User: The target is the oxoglutarate dehydrogenase inhibitor from Tetrasphaera australiensis.

Target sequence: MAPADRPWLEIDGDRYPLIGPTTVLGRDTGASIILDDANISRRHCEIRVTADGPHLVARIKDLGSTNGTWVNGGRADSLLLKTGDRITIGQTALIFHAGRR

Starting antibody Fv, numbered sequentially along each chain: VH: EVQLQESGPSLVKPSQTLSLTCSVTGDSVTNNDWSWIRKFPGNKLEYMGYIDFLGETDYHPSLKSRISITRDTSKNQYYLQLNSVTTEDTATYYCASFDFNVWGAGTTVTVSS VL: DIVLTQSPATLSVTPGDSVSLSCRASQSVGQWLHWYQQKSHESPRLLIKYANRRASGIPSRFSGSGSGTDFTLSINSVETEDFGMYFCQQVDEDPFTFGGGTKLEIK

Structure prediction before any mutation:
């Protein structure tokens, strides 16, 4: 599956494909996607991608963040994502896309 | 930090099978997607294929009939097998993460009688 | 297959010069283009991912721009360690083809 066909996050108009099974979002240089936002924890949340038959599905999980992980305005501990879901961590907004296939 | 190291023969005879190993340290081989790339004499790079975190593979169409990429989770390695090699397969072979952030040092394979 | 045409084939410069390297795709690849540096006897080094995002540890003198079919790698104030080969690669559709490269050499 090409990067363009993988699930991806939209951040400030840029596309961040989710490569591999686990993507950690955080402020720390050890995160998979590093966000320059003081209100984001060093390891804030993760998105885990798994197979559901022919499709890839994604679950976001909060990793004990200080300010929480918010999906469509609601605080989430663990949640299955769908295309168009708006994720807010700190002051950063992201949009999830399930990809093309 | 993730590190990759290729190993295998430096000389293979035509019609034989080229087999290379990529040893992964610093993370599990099941926690990423992994690629093989080669560089021909004359500085031409070719993406050969990958194995994803689910164990599914995708190969360059020109190689599909003779290439195999596999992995062994207990050894934390993934492999390239290229059947029926010719002198045109002489190249430096690299393993790399699928996002291309991490590359092995490369191993040069010559196919010659 | 998507053909990537890099120009110029060779670029001779003096350290301190600023340069631009071109990569043109035979069809649109959106933002799905990477740039690599490869010095003699080394593995490729990812410089720019997805057209304009600097990879981790890459100096700020490197930048990428463009989308669709026309892409540029810019090096502001070339340093002596920058000489070598530069490749673009599209990652939009299989097979993920590379350009033929641009050799950056000392004048």
């Amino acid at each position: 599956m090409a990067p363009a066909d993988r699930p991806w996050l939209e951040i400030d108009g840029d596309r961040y494909p989710l490569i591999g099974p686990t993507t950690v979002l955080g402020r720390d240089t050890g995160a998979s996607i590093i966000l320059d936002d003081a209100n984001i924890s060093r390891r804030h949340c993760e998105i885990r991608v798994t197979a559901d038959g022919p499709h890839l599905v994604a679950r976001i999980k909060d990793l004990g963040s200080t300010n929480g992980t918010w999906v469509n305005g609601g605080r989430a501990d663990s949640l299955l994502l769908k295309t168009g879901d708006r994720i807010t961590i700190g002051q950063t907004a992201l949009i999830f896309h399930a990809g093309r296939r | 930090e993730v590190q990759l190291q290729e190993s295998g023969p430096s000389l293979v005879k035509p019609s034989q099978t080229l087999s290379l190993t990529c040893s992964v340290t610093g993370d599990s081989v099941t926690n990423n997607d992994w690629s093989w790339i080669r560089k021909f004499p004359g500085n031409k790079l070719e993406y050969m294929g990958y194995i994803d975190f689910l164990g599914e593979t995708d190969y360059h169409p020109s190689l599909k009939s003779r290439i195999s990429i596999t992995r062994d989770t207990s050894k934390n390695q993934y492999y390239l097998q290229l059947n029926s090699v010719t002198t045109e397969d002489t190249a430096t072979y690299y393993c790399a993460s699928f996002d291309f952030n991490v590359w092995g040092a490369g191993t040069t394979v010559t196919v010659s009688s | 297959d998507i053909v990537l045409t890099q120009s110029p084939a060779t670029l001779s410069v003096t350290p301190g010069d600023s340069v631009s390297l071109s990569c043109r795709a035979s069809q649109s690849v959106g933002q799905w283009l990477h740039w690599y540096q490869q010095k003699s006897h080394e593995s490729p080094r990812l410089l720019i991912k997805y057209a304009n995002r600097r990879a981790s540890g890459i100096p700020s003198r490197f930048s990428g721009s463009g989308s669709g079919t026309d892409f540029t790698l810019s090096i502001n104030s070339v340093e002596t360690e920058d000489f070598g080969m530069y490749f673009c690669q599209q990652v939009d559709e299989d097979p993920f083809t590379f350009g033929g490269g641009t050799k950056l050499e000392i004048k």

Model: All structures and outcomes here are computed predictions, with no experimental check.

User: What happens in a first round with heavy F53W and light W32E?

Model: The pair is predicted to be severely damaging, so the starting design stays. Heavy Phe53 lies against the target's Gly20, Pro21 and Val49, and light Trp32 against its Pro3, Ala4, Arg15 and Pro17. The mutant cannot be placed reliably on the target, and neither mutation can be blamed alone.

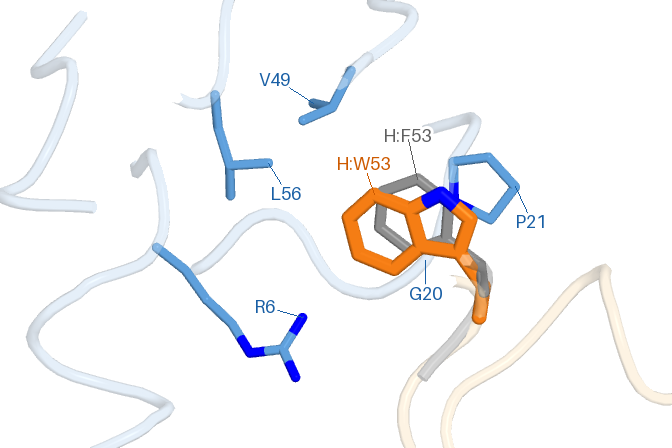
Heavy F53W with target Arg6, Gly20, Pro21, Val49 and Leu56, showing the old side chain in gray, the new in orange and the target's residues in blue. In every panel, a dashed line is a polar contact in that particular model; the text follows the consensus of the predictions, so the two can differ.

User: How about light G30D with light V91I?

Model: This is a large predicted gain, and both mutations enter the best design so far. Light Gly30 has no lasting contact, whereas Asp30 forms a salt bridge with target Arg15. Light Ile91 touches target Pro3, as valine does. Elsewhere, heavy Asp33 reaches target Ile19, heavy Asp58 hydrogen-bonds to the target's Met1 backbone, and light Trp32 meets target Trp8. The charge pair is a plausible cause, but this round cannot separate the mutations.

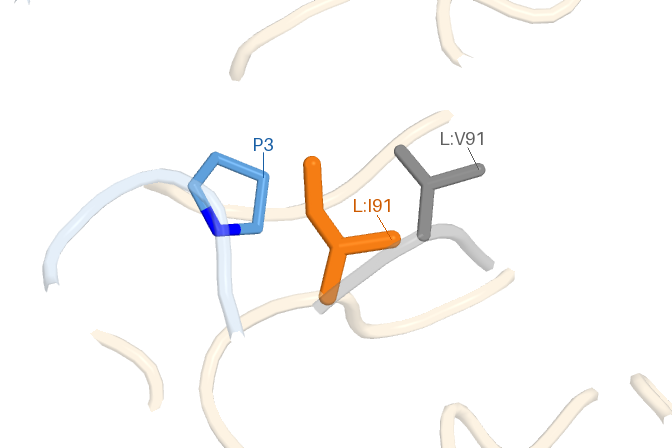
Light V91I with target Pro3.

User: And heavy Y50W together with heavy L54I?

Model: The calculation strongly disfavors them, and both are dropped. Heavy Tyr50 hydrogen-bonds to the backbone of target Met1, while Trp50 only rests against Met1 and Arg6. Heavy Ile54 settles against target Ala51, which leucine just grazes. Losing the tyrosine hydroxyl may be costly, though either mutation could be responsible.

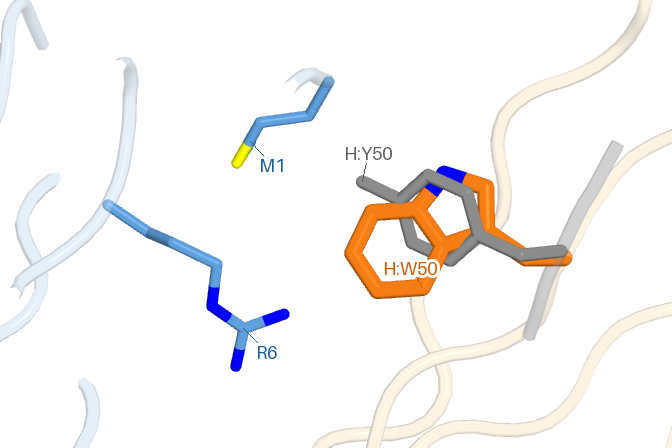
Heavy Y50W with target Met1 and Arg6.

User: What does light W32N do?

Model: It is predicted to weaken binding greatly and is discarded. Light Trp32, in CDR-L1, spans the target's Pro3, Ala4, Trp8 and Arg15, and with asparagine no dependable binding arrangement emerges. Glutamate here was part of a similar result, so this patch probably needs a broad ring that smaller polar side chains cannot replace.

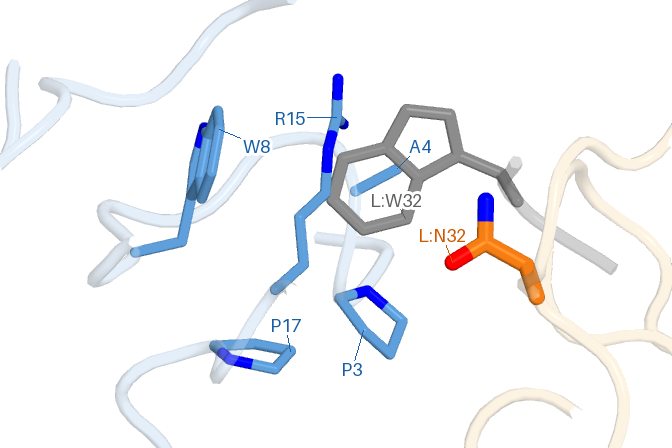
Light W32N with target Pro3, Ala4, Trp8, Arg15 and Pro17.

User: How does light R53T fare?

Model: It gives a predicted loss, so arginine stays. Light Arg53, in CDR-L2, lies along target Asp14 and Tyr16 and hydrogen-bonds to the Arg15 backbone. Threonine touches and hydrogen-bonds to Asp14 but gives up the other contacts, perhaps because it is too short.

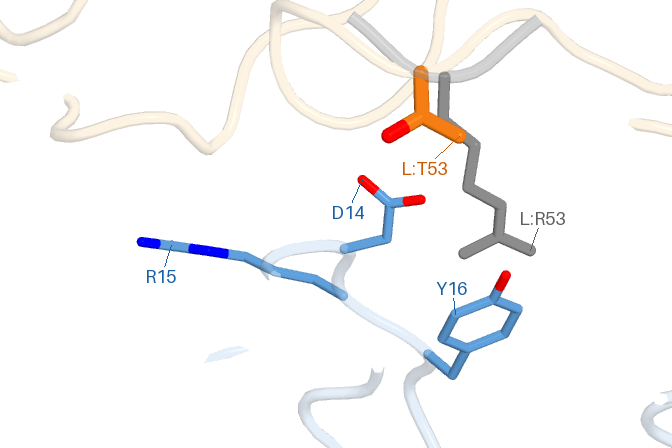
Light R53T with target Asp14, Arg15 and Tyr16.

User: What about light D94L?

Model: This mutation is predicted to be advantageous and joins the best design so far. Both aspartate and leucine at this CDR-L3 position merely brush target Met1, so the contacts do not explain the gain.

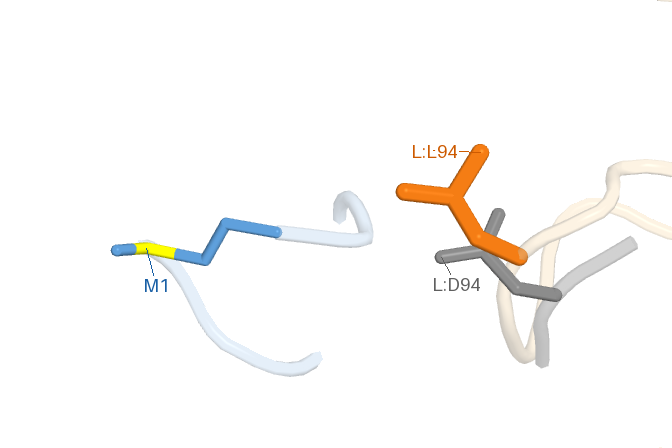
Light D94L with target Met1.

User: What comes of heavy D99Y?

Model: The calculation disfavors it, and it is left out. Heavy Asp99, in CDR-H3, only skims target Ile19, whereas tyrosine reaches Pro3, Pro17 and Ile19. However, heavy Asp33 and Phe98 lose Ile19, and heavy Asp58 loses its bond to target Met1. The ring may gain its contacts at its neighbors' expense.

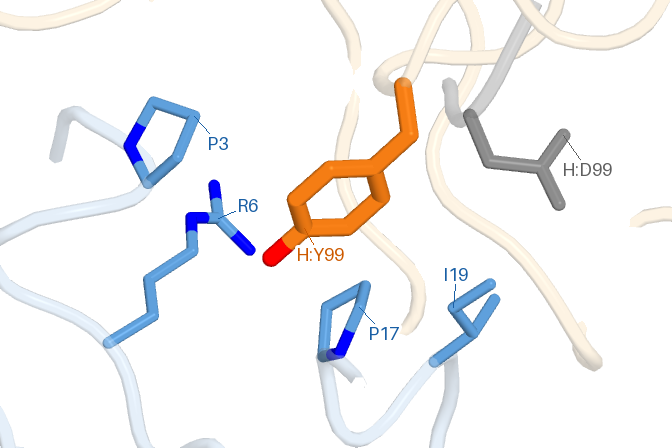
Heavy D99Y with target Pro3, Arg6, Pro17 and Ile19.

User: And light I91F?

Model: A large predicted loss follows, so isoleucine remains. Phenylalanine still touches target Pro3, but heavy Phe98 separates from target Arg6, heavy Asp33 from Ile19, and light Tyr50 from Arg15. Some new CDR-L1 contacts appear, yet the ring seems too bulky for a spot that accommodates valine or isoleucine.

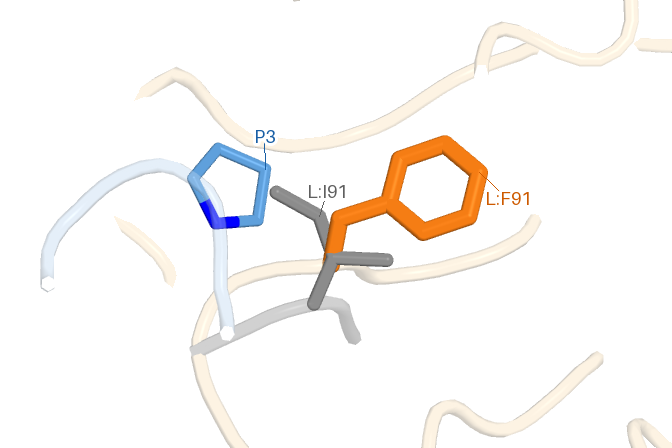
Light I91F with target Pro3.

User: How does light F96R turn out?

Model: It is predicted to be highly damaging and is not kept. Light Phe96 sits against target Ala2. Arginine instead hydrogen-bonds to the Met1 backbone, while heavy Asp58 loses its own bond there. A nonpolar ring probably suits the target's small, nonpolar Ala2 better than a flexible, charged side chain.

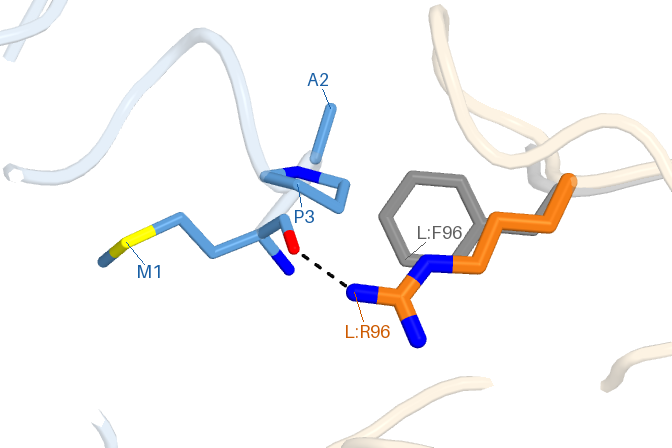
Light F96R with target Met1, Ala2 and Pro3.

User: What is the effect of heavy F53L?

Model: Binding is predicted to weaken, so phenylalanine stays. Its ring, in CDR-H2, covers target Gly20, Pro21 and Val49, whereas leucine meets Val49, Thr50 and Leu56. The antibody shifts on the target, and light Asp30 loses its salt bridge to Arg15. The flat ring may help hold the whole antibody in register.

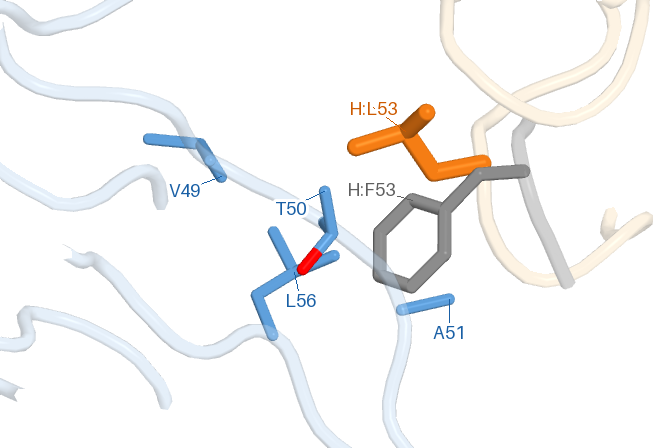
Heavy F53L with target Val49, Thr50, Ala51 and Leu56, with the old binder overlaid on the new pose.

User: What if the mutation is light D30S?

Model: It is strongly disfavored by the calculation, and aspartate is retained. Serine makes no stable target contact, so the salt bridge to Arg15 disappears. Light Tyr50 also loses Arg15, and light Trp32 trades target Trp8 for Pro17. This isolates position 30 and suggests that its negative charge contributed to the earlier paired gain.

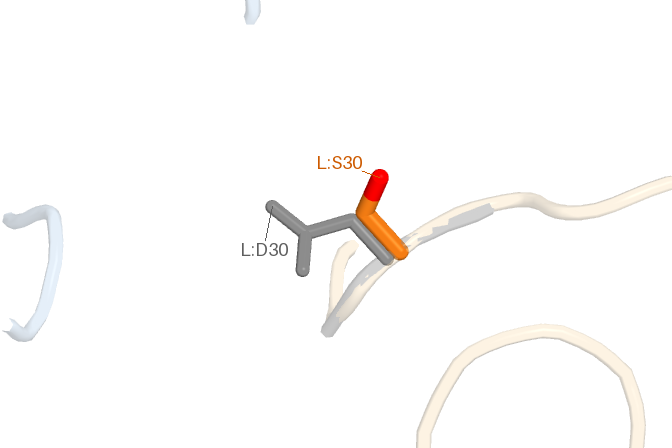
Light D30S, with the old binder overlaid on the new pose and no target residue near enough to draw.

User: How about light R53Q?

Model: Glutamine is predicted to strengthen binding and becomes part of the best design so far. It keeps arginine's contact with target Asp14 and its hydrogen bond to the Arg15 backbone, though not the Tyr16 contact. Heavy Asp99 also closes in on target Ile19. Unlike threonine, glutamine reaches that backbone, and it may beat arginine by avoiding positive charge beside Arg15.

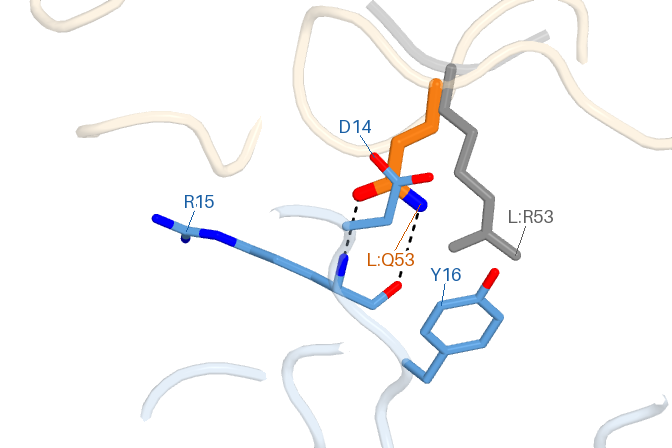
Light R53Q with target Asp14, Arg15 and Tyr16.

User: What does heavy N32L bring?

Model: It brings a predicted loss and is set aside. Heavy Asn32, in CDR-H1, lightly touches target Ile19, Gly20 and Pro21. Leucine makes firmer contact with Ile19, but a hydrogen bond from heavy Tyr50 to target Arg6 disappears, which may outweigh the added nonpolar contact.

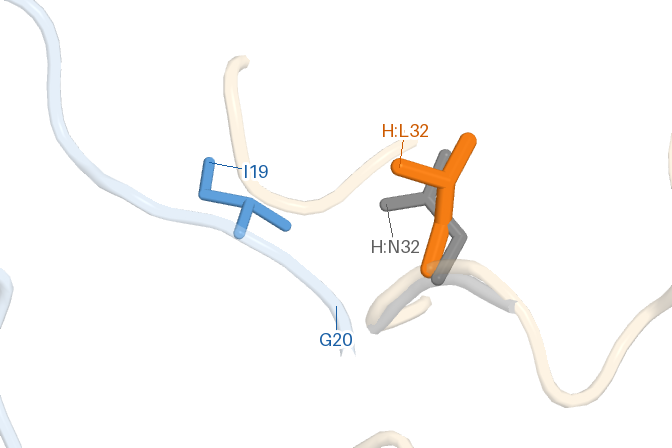
Heavy N32L with target Ile19 and Gly20.

User: And heavy F98G?

Model: The predicted loss is large, so phenylalanine is kept. Heavy Phe98, in CDR-H3, contacts target Pro3, Arg6 and Ile19, while glycine hardly reaches even Ile19. Heavy Tyr50's bond to Arg6, heavy Asp58's bond to Met1 and light Phe96's contact with Pro3 also vanish. Removing the ring probably leaves a hollow that loosens its surroundings.

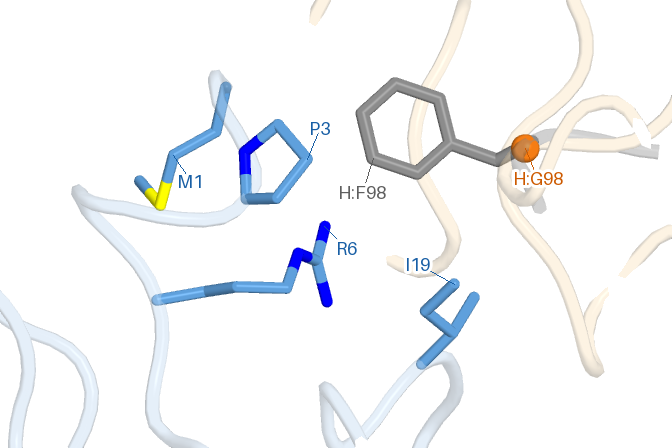
Heavy F98G with target Met1, Pro3, Arg6 and Ile19.

User: How does heavy D99K do?

Model: It is predicted to be damaging, and aspartate stays. Lysine also touches target Ile19, but heavy Tyr50 loses its bond to target Arg6 and light Phe96 loses Pro3. Since neutral tyrosine is disfavored too, this position may prefer a short or acidic side chain.

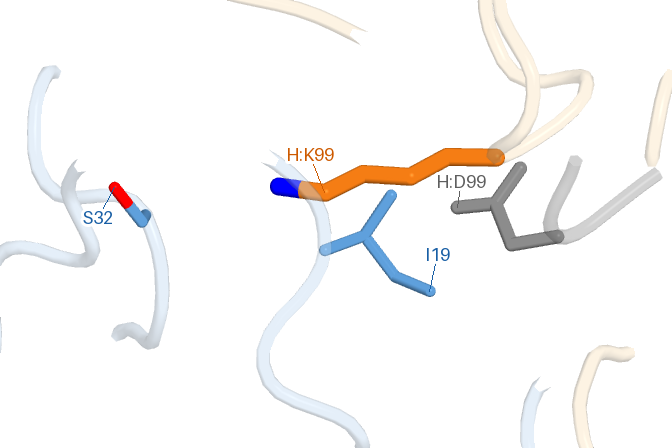
Heavy D99K with target Ile19 and Ser32.

User: Which design is best overall?

Model: It is the one carrying light G30D, R53Q, V91I and D94L, with the heavy chain unchanged. It shows a large predicted gain over the start, and its interface is modelled with confidence.

Final sequence: VH: EVQLQESGPSLVKPSQTLSLTCSVTGDSVTNNDWSWIRKFPGNKLEYMGYIDFLGETDYHPSLKSRISITRDTSKNQYYLQLNSVTTEDTATYYCASFDFNVWGAGTTVTVSS VL: DIVLTQSPATLSVTPGDSVSLSCRASQSVDQWLHWYQQKSHESPRLLIKYANQRASGIPSRFSGSGSGTDFTLSINSVETEDFGMYFCQQIDELPFTFGGGTKLEIK

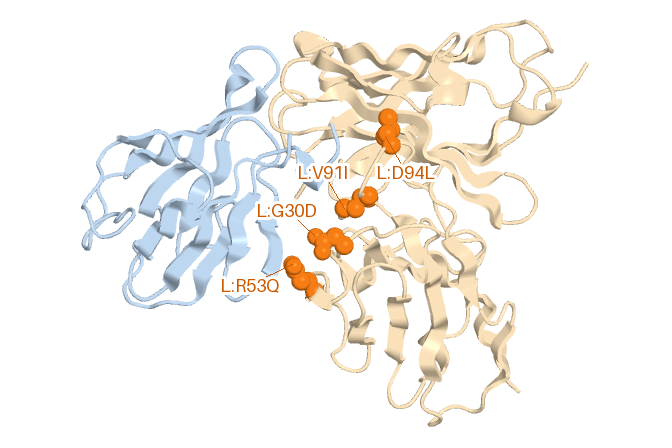
The whole final complex, with the target in pale blue, the binder in pale orange and side chains that differ from the start as orange spheres.

User: What does this target want from a binder?

Model: The predictions favor aromatic rings against its nonpolar patches: light Trp32 over Pro3, Ala4 and Trp8, light Phe96 by Ala2 and Pro3, heavy Phe98 between Pro3 and Ile19, and heavy Phe53 on Gly20, Pro21 and Val49.

They also favor acidic partners for the target's arginines. Light Asp30 with Arg15 has the best support, while heavy Asp33 with Arg6 and light Asp92 with Arg100 appear in the final model but were never varied. Hydrogen bonds to the target's backbone come from light Gln53 at Arg15 and from heavy Tyr50 and Asp58 at Met1. Light 91 suits a branched aliphatic side chain, and leucine is favored at light 94 for unclear reasons.

The calculations argue against replacing those rings with smaller or charged residues, removing the charge at light 30, or shortening light 53 to threonine. They also disfavor phenylalanine at light 91, leucine at heavy 32, and tyrosine or lysine at heavy 99, all of which cost contacts elsewhere in the interface.